The target is a bacterial FlgD/Vpr Ig-like domain-containing protein.

Target sequence: MVHVSGGYGEEPRPGLRYLGQNSPNPFRAMTTIRYALPDARWVTLSIYDVRGALVRRLISGTVSAGAHQVMWDGRDGRGREVASGIYFYHLEAGEQSETKRMVLVR

Starting binder: DSIDSLSEEEGAELLKVLFEAIDSGDEKLFVKAMKEADPSLEEKAAKFFKAIMKIGPKGFAKQFENLFKDPELARRAMKAIVEQLKNQ

Co-folded model of the target and the binder:
């Protein structure tokens, strides 16, 4: 990891609040979500449907600085395939958050 | 049924209209596009538009612009969205 300051006492930075568009998109079976962090911090990355209901939590824990990726296989937290349609993925990293959307077409 | 009777190009255009309606916050246009895809969806479309506005950030049409260049895939995506709304 390249930065150890953790943001304590440091000036605010335009950190890597980068939440990437999933690829492939649309996807049929699996898709990759990329994100980047300026320093180590607690992260959640969650999938929601159009009603705002949680479909699956992909990441929940401390994640190091730098670039990361995670895959989603179109299944909910019980392992069941979700229907084709529009889904949202939401990244929270400290006080920062970002939401993007994806389309599943089987 | 309406979506199954559309050409690939017509389906792709309808999907583009749908996503532009989301981006502009135009509920009437969104509902009209959904009704053209499936006439039974008027009430469900209005409800889902409101839910999408609460969750989704803008940029739907731009984020998916390459999809509209693949009409067969775009029509399949439109059909998938129709089915998603029917099952809600």
């Amino acid at each position: 990891m390249v930065h150890v300051s953790g943001g304590y006492g440091e000036e605010p930075r335009p950190g890597l609040r980068y939440l990437g568009q999933n690829s492939p998109n649309p996807f049929r079976a699996m898709t990759t979500i990329r994100y980047a962090l300026p320093d180590a911090r607690w992260v959640t990355l969650s999938i929601y449907d159009v009603r705002g209901a949680l479909v699956r939590r992909l990441i929940s824990g401390t994640v190091s600085a730098g670039a990361h990726q995670v895959m989603w296989d179109g299944r909910d937290g019980r392992g069941r395939e979700v229907a084709s349609g529009i889904y949202f993925y939401h990244l929270e990293a400290g006080e920062q958050s970002e939401t993007k959307r994806m389309v599943l077409v089987r | 049924d309406s979506i199954d009777s559309l050409s690939e190009e017509e389906g792709a255009e309808l999907l583009k209209v749908l996503f532009e309606a989301i981006d502009s916050g135009d509920e009437k246009l969104f509902v009209k596009a959904m009704k053209e895809a499936d006439p039974s969806l008027e009430e469900k479309a209005a409800k889902f538009f409101k839910a999408i506005m609460k969750i989704g950030p803008k940029g739907f049409a731009k984020q998916f612009e390459n999809l509209f260049k693949d009409p067969e895939l775009a029509r399949r995506a439109m059909k998938a969205i129709v089915e998603q709304l029917k099952n809600q």

Every structure and outcome here comes from computation, with a prediction rather than an assay deciding each verdict.

## Mutant 1

Q: The starting binder is the reference. Its Ala51 (helix 3) grazes target Val50, loop Gly56 grazes target Phe88 and Arg101, and Ala80 (helix 5) rests on target Ser84. Assume A51L+G56W+A80Q were introduced. Is binding predicted to drop?

A: Yes, sharply, and no reliable pose emerges. Three larger side chains may crowd the interface.

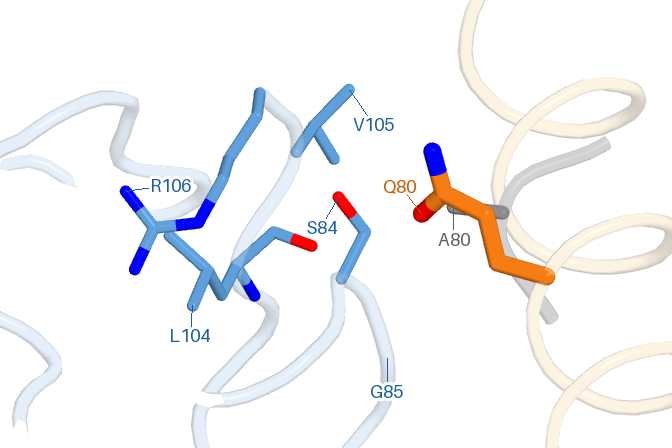
A80Q (old side chain gray, new orange) near target Ser84, Gly85 and Val105 (blue). In every panel, a dashed line is a polar contact in that particular model; the discussion ignores those that don't recur across predictions.

## Mutant 2

Q: Binder loop Pro57 and helix 4 Gln63 both touch and hydrogen-bond to target Arg101, the proline through its backbone. Gln63 also meets target Gln21, and Ala80 meets target Ser84. How does P57H+Q63F+A80V look?

A: Poor; predicted binding deteriorates greatly, with no trustworthy placement. Phenylalanine cannot make glutamine's hydrogen bonds, though any of the swaps could be responsible.

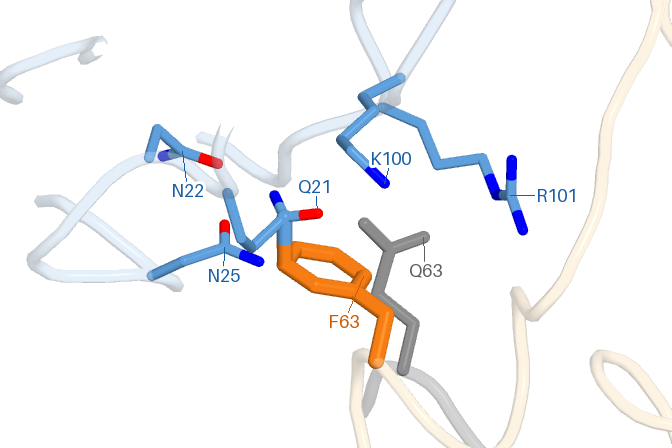
Q63F near target Gln21, Asn25 and Arg101.

## Mutant 3

Q: Binder Val17 (helix 1) has no lasting target contact, while loop Ile55 lies against target Val50 and Phe88. Should I worry that V17A+I55R might wreck binding?

A: No, it is predicted to enhance it, and this becomes the reference. Ala17 stays off the interface, while Arg55 keeps only Phe88. Arginine can lie favorably against an aromatic ring, but neither swap is tested alone.

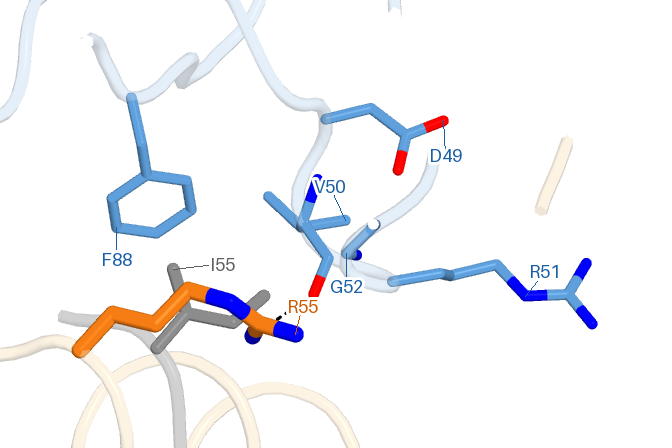
I55R near target Val50 and Phe88.

## Mutant 4

Q: Binder Arg55 touches target Phe88. In helix 5, Leu73 touches target Pro26, and Arg76 touches target Val105 and hydrogen-bonds to the target's Arg106 backbone. With R55L+L73I+R76W, is binding tightened or loosened?

A: Greatly loosened, by the look of the prediction, and the pose is uncertain. Losing two flexible, charged arginines may hurt, as may reshaping position 73.

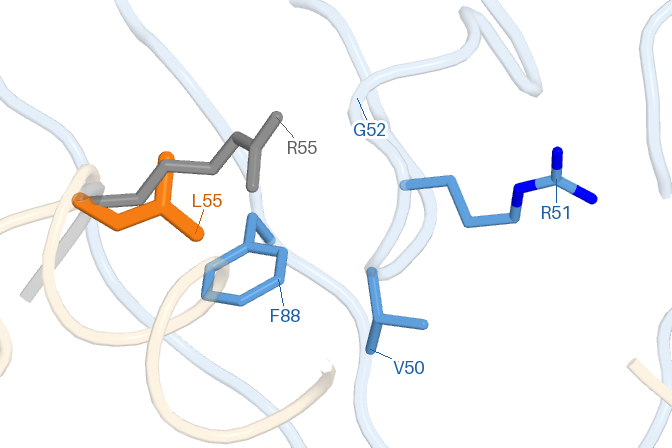
R55L overlaid on the earlier pose, near target Val50 and Phe88.

## Mutant 5

Q: Binder Ala61, in helix 4, makes no consistent target contact. Will the target be bound less tightly after A61K?

A: Yes, less tightly, in the model. Lys61 makes no consistent contact either, but binder Gln63 loses a hydrogen bond to target Gln21, suggesting an indirect effect.

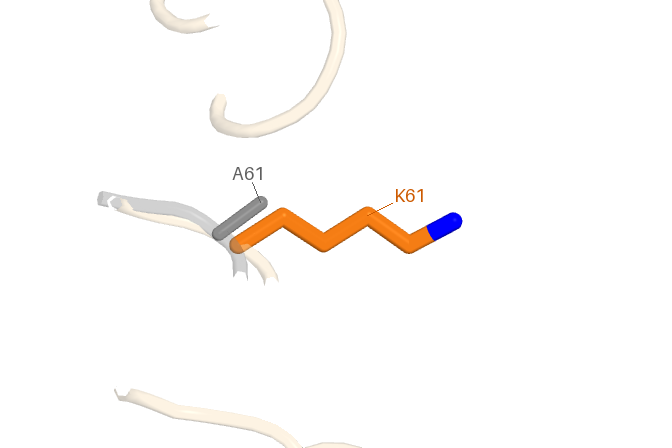
A61K, with no target residue close enough to draw.

## Mutant 6

Q: Binder Arg55 rests on target Phe88, and Gln63 touches and hydrogen-bonds to target Gln21. Assume R55I+Q63Y were introduced. Is binding predicted to drop?

A: Yes, it is predicted to drop, with no dependable pose. Restoring isoleucine may undo the earlier gain, or tyrosine may fit glutamine's polar site badly.

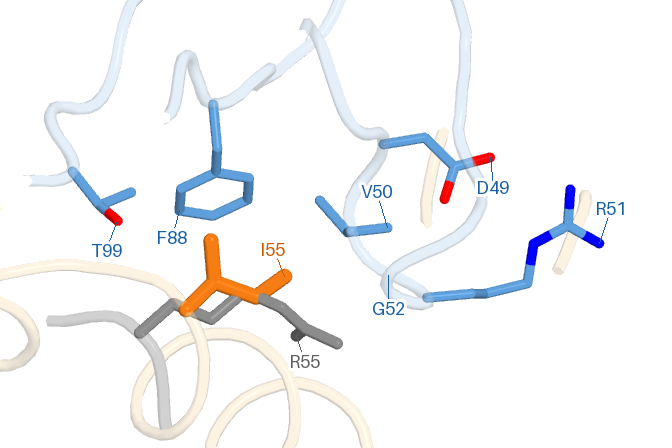
R55I near target Val50, Phe88 and Thr99.

## Mutant 7

Q: Binder loop Gly56 only brushes target Arg101. How does G56E look for binding?

A: Promising: predicted binding improves, making this the reference. Glu56 settles against target Thr99. Binder Pro57 leaves target Arg101, but binder Gln63 and the Lys58 backbone gain hydrogen bonds to it. Replacing flexible glycine may steady the loop; no new salt bridge appears.

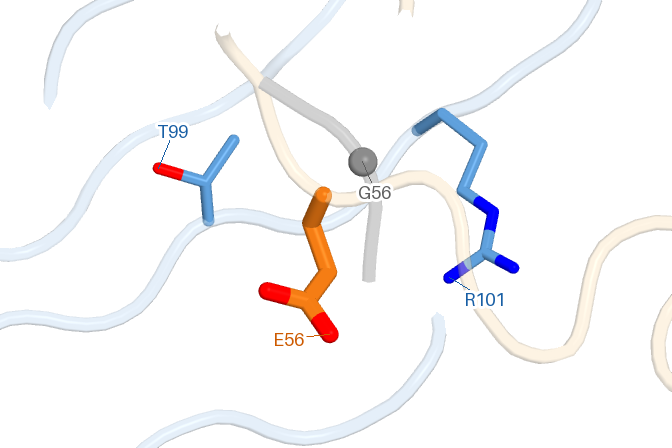
G56E near target Thr99 and Arg101.

## Mutant 8

Q: Binder Gln84, in helix 5, lies over target Gly85 and hydrogen-bonds to the backbone of target Ile86. Should I worry about Q84T?

A: Yes, binding is predicted to worsen greatly, and the binder cannot be placed reliably. Threonine is probably too short to reach that strand's backbone, and its branching suits a helix less well.

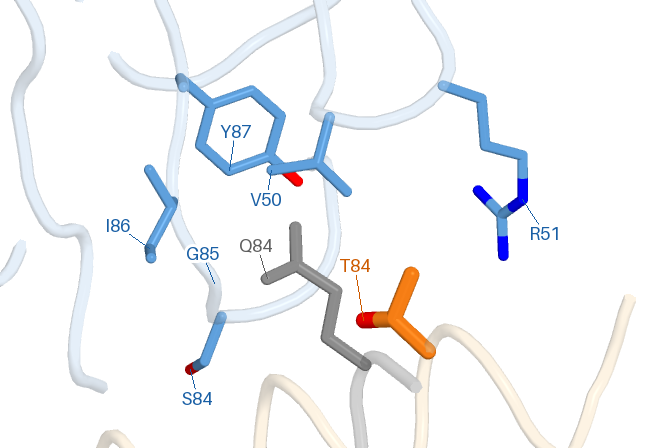
Q84T near target Gly85 and Ile86.

## Mutant 9

Q: Binder Arg55 contacts target Phe88, and Leu73 now contacts target Val105. With R55D+L73T, is binding tightened or loosened?

A: Much loosened, the model suggests. Asp55 meets target Thr99 instead, and Thr73 hardly reaches Val105. Contacts shift elsewhere too, with binder Phe60 leaving target Ile86. Short polar side chains probably cover these hydrophobic spots poorly.

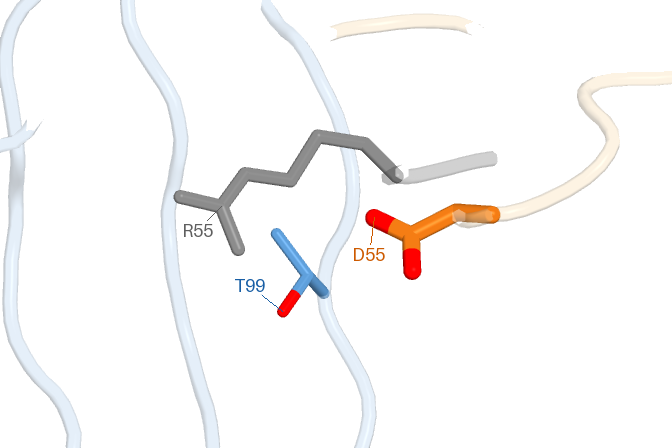
R55D near target Thr99, with the old binder overlaid on the new pose.

## Mutant 10

Q: Binder Phe64 (helix 4) covers target Asn25, Pro26 and Val103. In helix 5, Ile81 touches target Ile86, whose backbone hydrogen-bonds with binder Gln84. Will the target be bound less tightly after F64L+I81K+Q84M?

A: Yes, far less tightly as modelled, with no credible pose. Leucine offers less surface, lysine brings charge to a hydrophobic contact, and methionine lacks glutamine's amide; each could contribute.

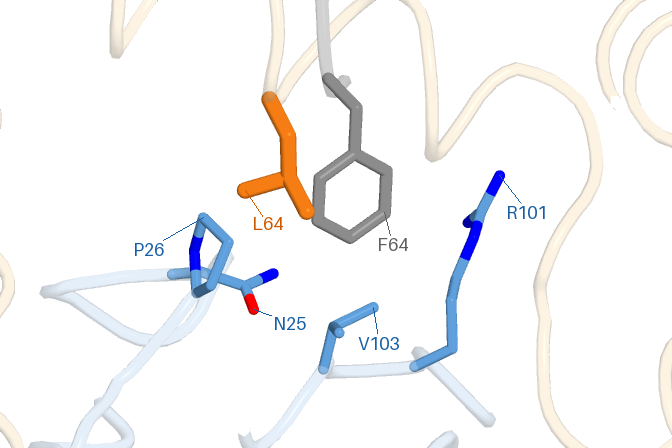
F64L overlaid on the earlier pose, near target Asn25, Pro26 and Val103.

## Mutant 11

Q: In the binder's loop, Glu56 touches target Thr99, and Phe60 touches target Ile86 and Arg101. Ala61 has no steady partner. Assume E56P+F60Y+A61K were introduced. Is binding predicted to drop?

A: No, it is predicted to rise greatly, giving a new reference. Pro56 skims Thr99, Tyr60 meets target Arg17, and Lys61 stays clear. Binder Phe19, in helix 1, takes over contact with Ile86 and Arg101, while binder Arg55 leaves target Phe88. The binder seems to reseat, perhaps through a stiffer loop. No swap earns the credit individually, and A61K alone was unfavorable earlier.

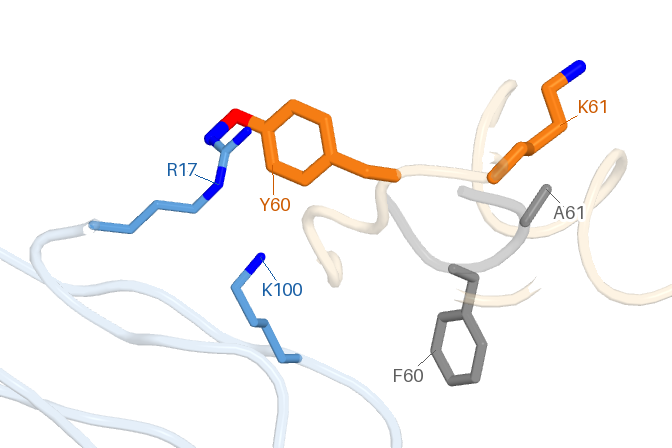
F60Y+A61K near target Arg17 and Lys100, with the old binder overlaid on the new pose.

## Mutant 12

Q: Along binder helix 5, Ala77 grazes target Val103 and Val105, Ile81 rests on target Gly85 and Ile86, and Leu85 meets target Val50. How does A77P+I81F+L85F look?

A: Poor; computed binding deteriorates steeply, leaving the pose unresolved. Proline may kink the helix, and two rings may overfill its contact face.

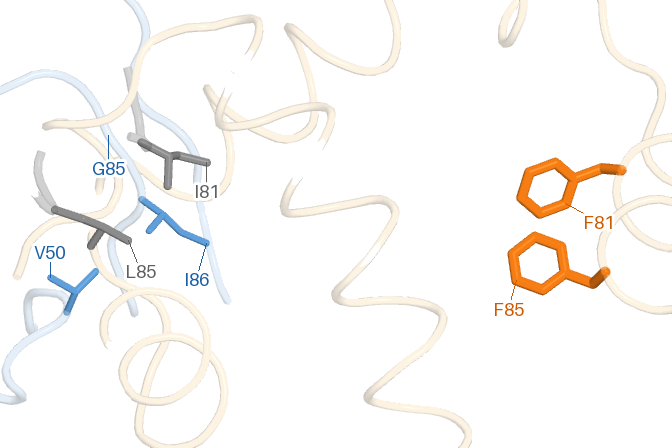
I81F+L85F overlaid on the earlier pose, near target Val50, Gly85 and Ile86.

## Mutant 13

Q: Binder Asp23, in helix 1, forms a salt bridge with target Arg101. Might D23E wreck binding?

A: No, it seems to leave predicted binding alone, and the reference stays. Glu23 keeps the bridge, so the extra length appears tolerable here.

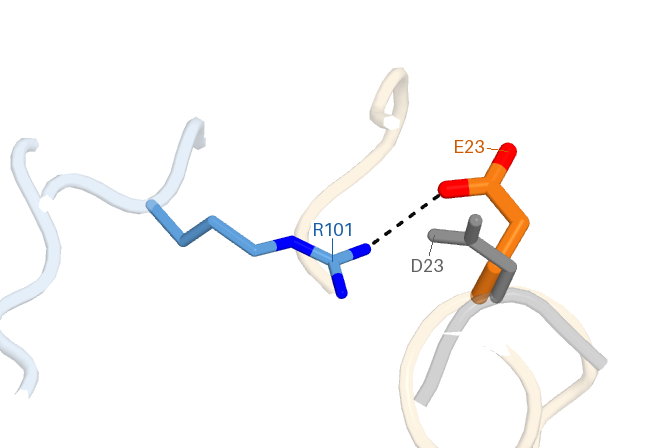
D23E beside target Arg101.

## Mutant 14

Q: Binder Asp23 pairs with target Arg101, and Leu73 sits against target Pro26. With D23E+L73I, is binding tightened or loosened?

A: Greatly loosened, going by the prediction. Ile73 still touches Pro26, but Glu23 loses its bridge and binder Lys58 leaves target Glu98. Since D23E alone is neutral, L73I is implicated, at least in this pairing. Its branching may shift helix 5, though the local contact does not explain the loss.

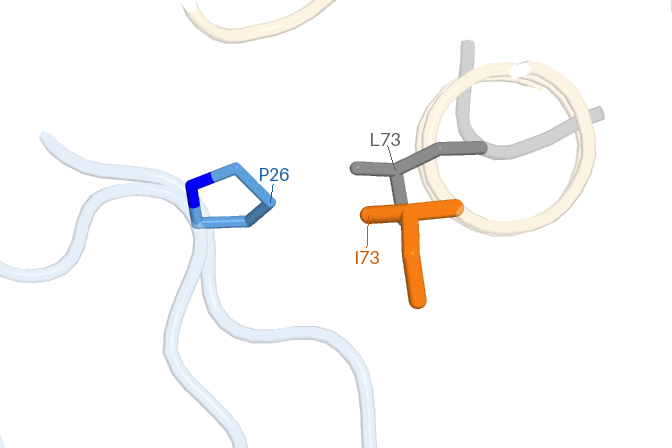
L73I beside target Pro26.

## Mutant 15

Q: Binder loop Lys58 touches target Glu98, and its backbone hydrogen-bonds with target Thr99 and Lys100. Binder Arg76 meets target Val105, and Ala80 meets target Ser84. Will the target be bound less tightly after K58Y+R76F+A80T?

A: Yes, much less tightly by prediction, with no convincing pose. Removing positive charge beside Glu98 could matter, as could losing Arg76 or enlarging Ala80.

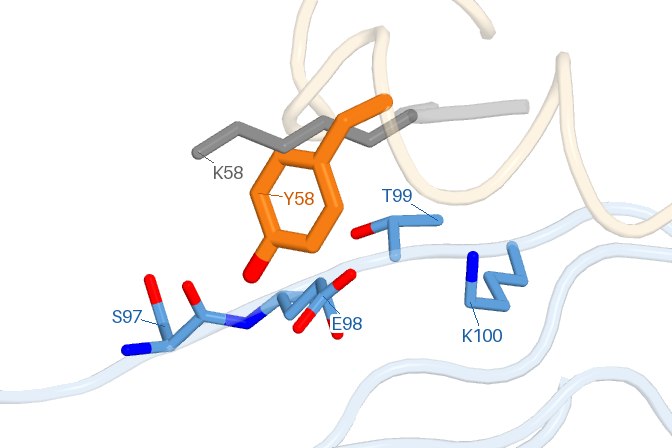
K58Y overlaid on the earlier pose, near target Glu98, Thr99 and Lys100.

## Mutant 16

Q: Binder Phe19 lies against target Ile86 and Arg101, and its backbone hydrogen-bonds to that arginine. Assume F19D were introduced. Is binding predicted to drop?

A: No, it is predicted to stay level, so the reference is kept. Asp19 retains the hydrogen bond and adds a salt bridge to Arg101, plausibly offsetting the lost packing. Binder Ile22 also gains contact with target Phe88 as binder Pro57 loses it.

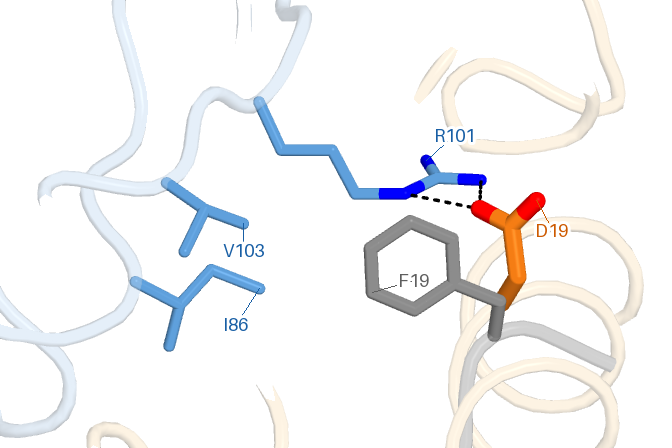
F19D near target Ile86, Arg101 and Val103.

## What this target wants

The best design is mutant 11, which carries V17A+I55R+G56P+F60Y+A61K relative to the start and is predicted to bind far better.

Final binder: DSIDSLSEEEGAELLKALFEAIDSGDEKLFVKAMKEADPSLEEKAAKFFKAIMKRPPKGYKKQFENLFKDPELARRAMKAIVEQLKNQ

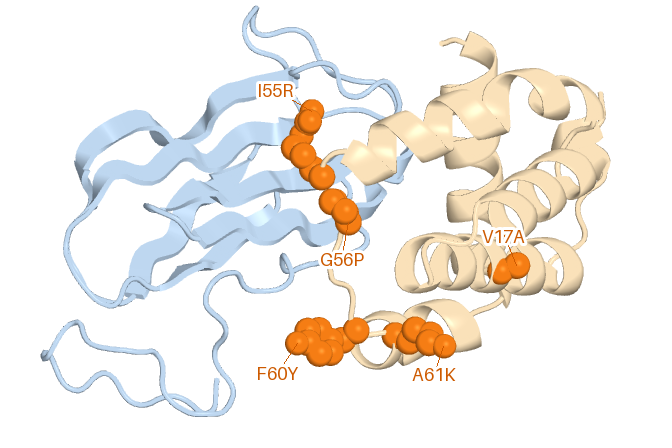
The final complex, with the target pale blue, the binder pale orange and changed side chains as orange spheres.

The predictions favor keeping binder helix 5 intact, especially Gln84, which reaches the target's Ile86 backbone, and Leu73, against target Pro26. The best design also has small Ala80 by target Ser84, and aliphatic Ile81 and Leu85 on target Ile86 and Val50. These, like Arg76, Gln63 and Phe64, change only in groups, so their individual importance is uncertain.

Target Arg101 appears to suit an acidic partner at binder position 23, and either an aromatic or an acidic one at 19. In the binder's loop, the predictions favor glutamate over glycine at 56, and proline there, together with Tyr60 and Lys61, more still. In the final model, binder Arg55 reaches target Tyr48, His90 and Thr99, while binder Lys58 lies by target Glu98 and pairs its backbone with that strand.

The predictions argue against shortening binder Gln84 or putting a beta-branched residue at 73 and, more tentatively, against adding bulk or proline along the contact face of helix 5.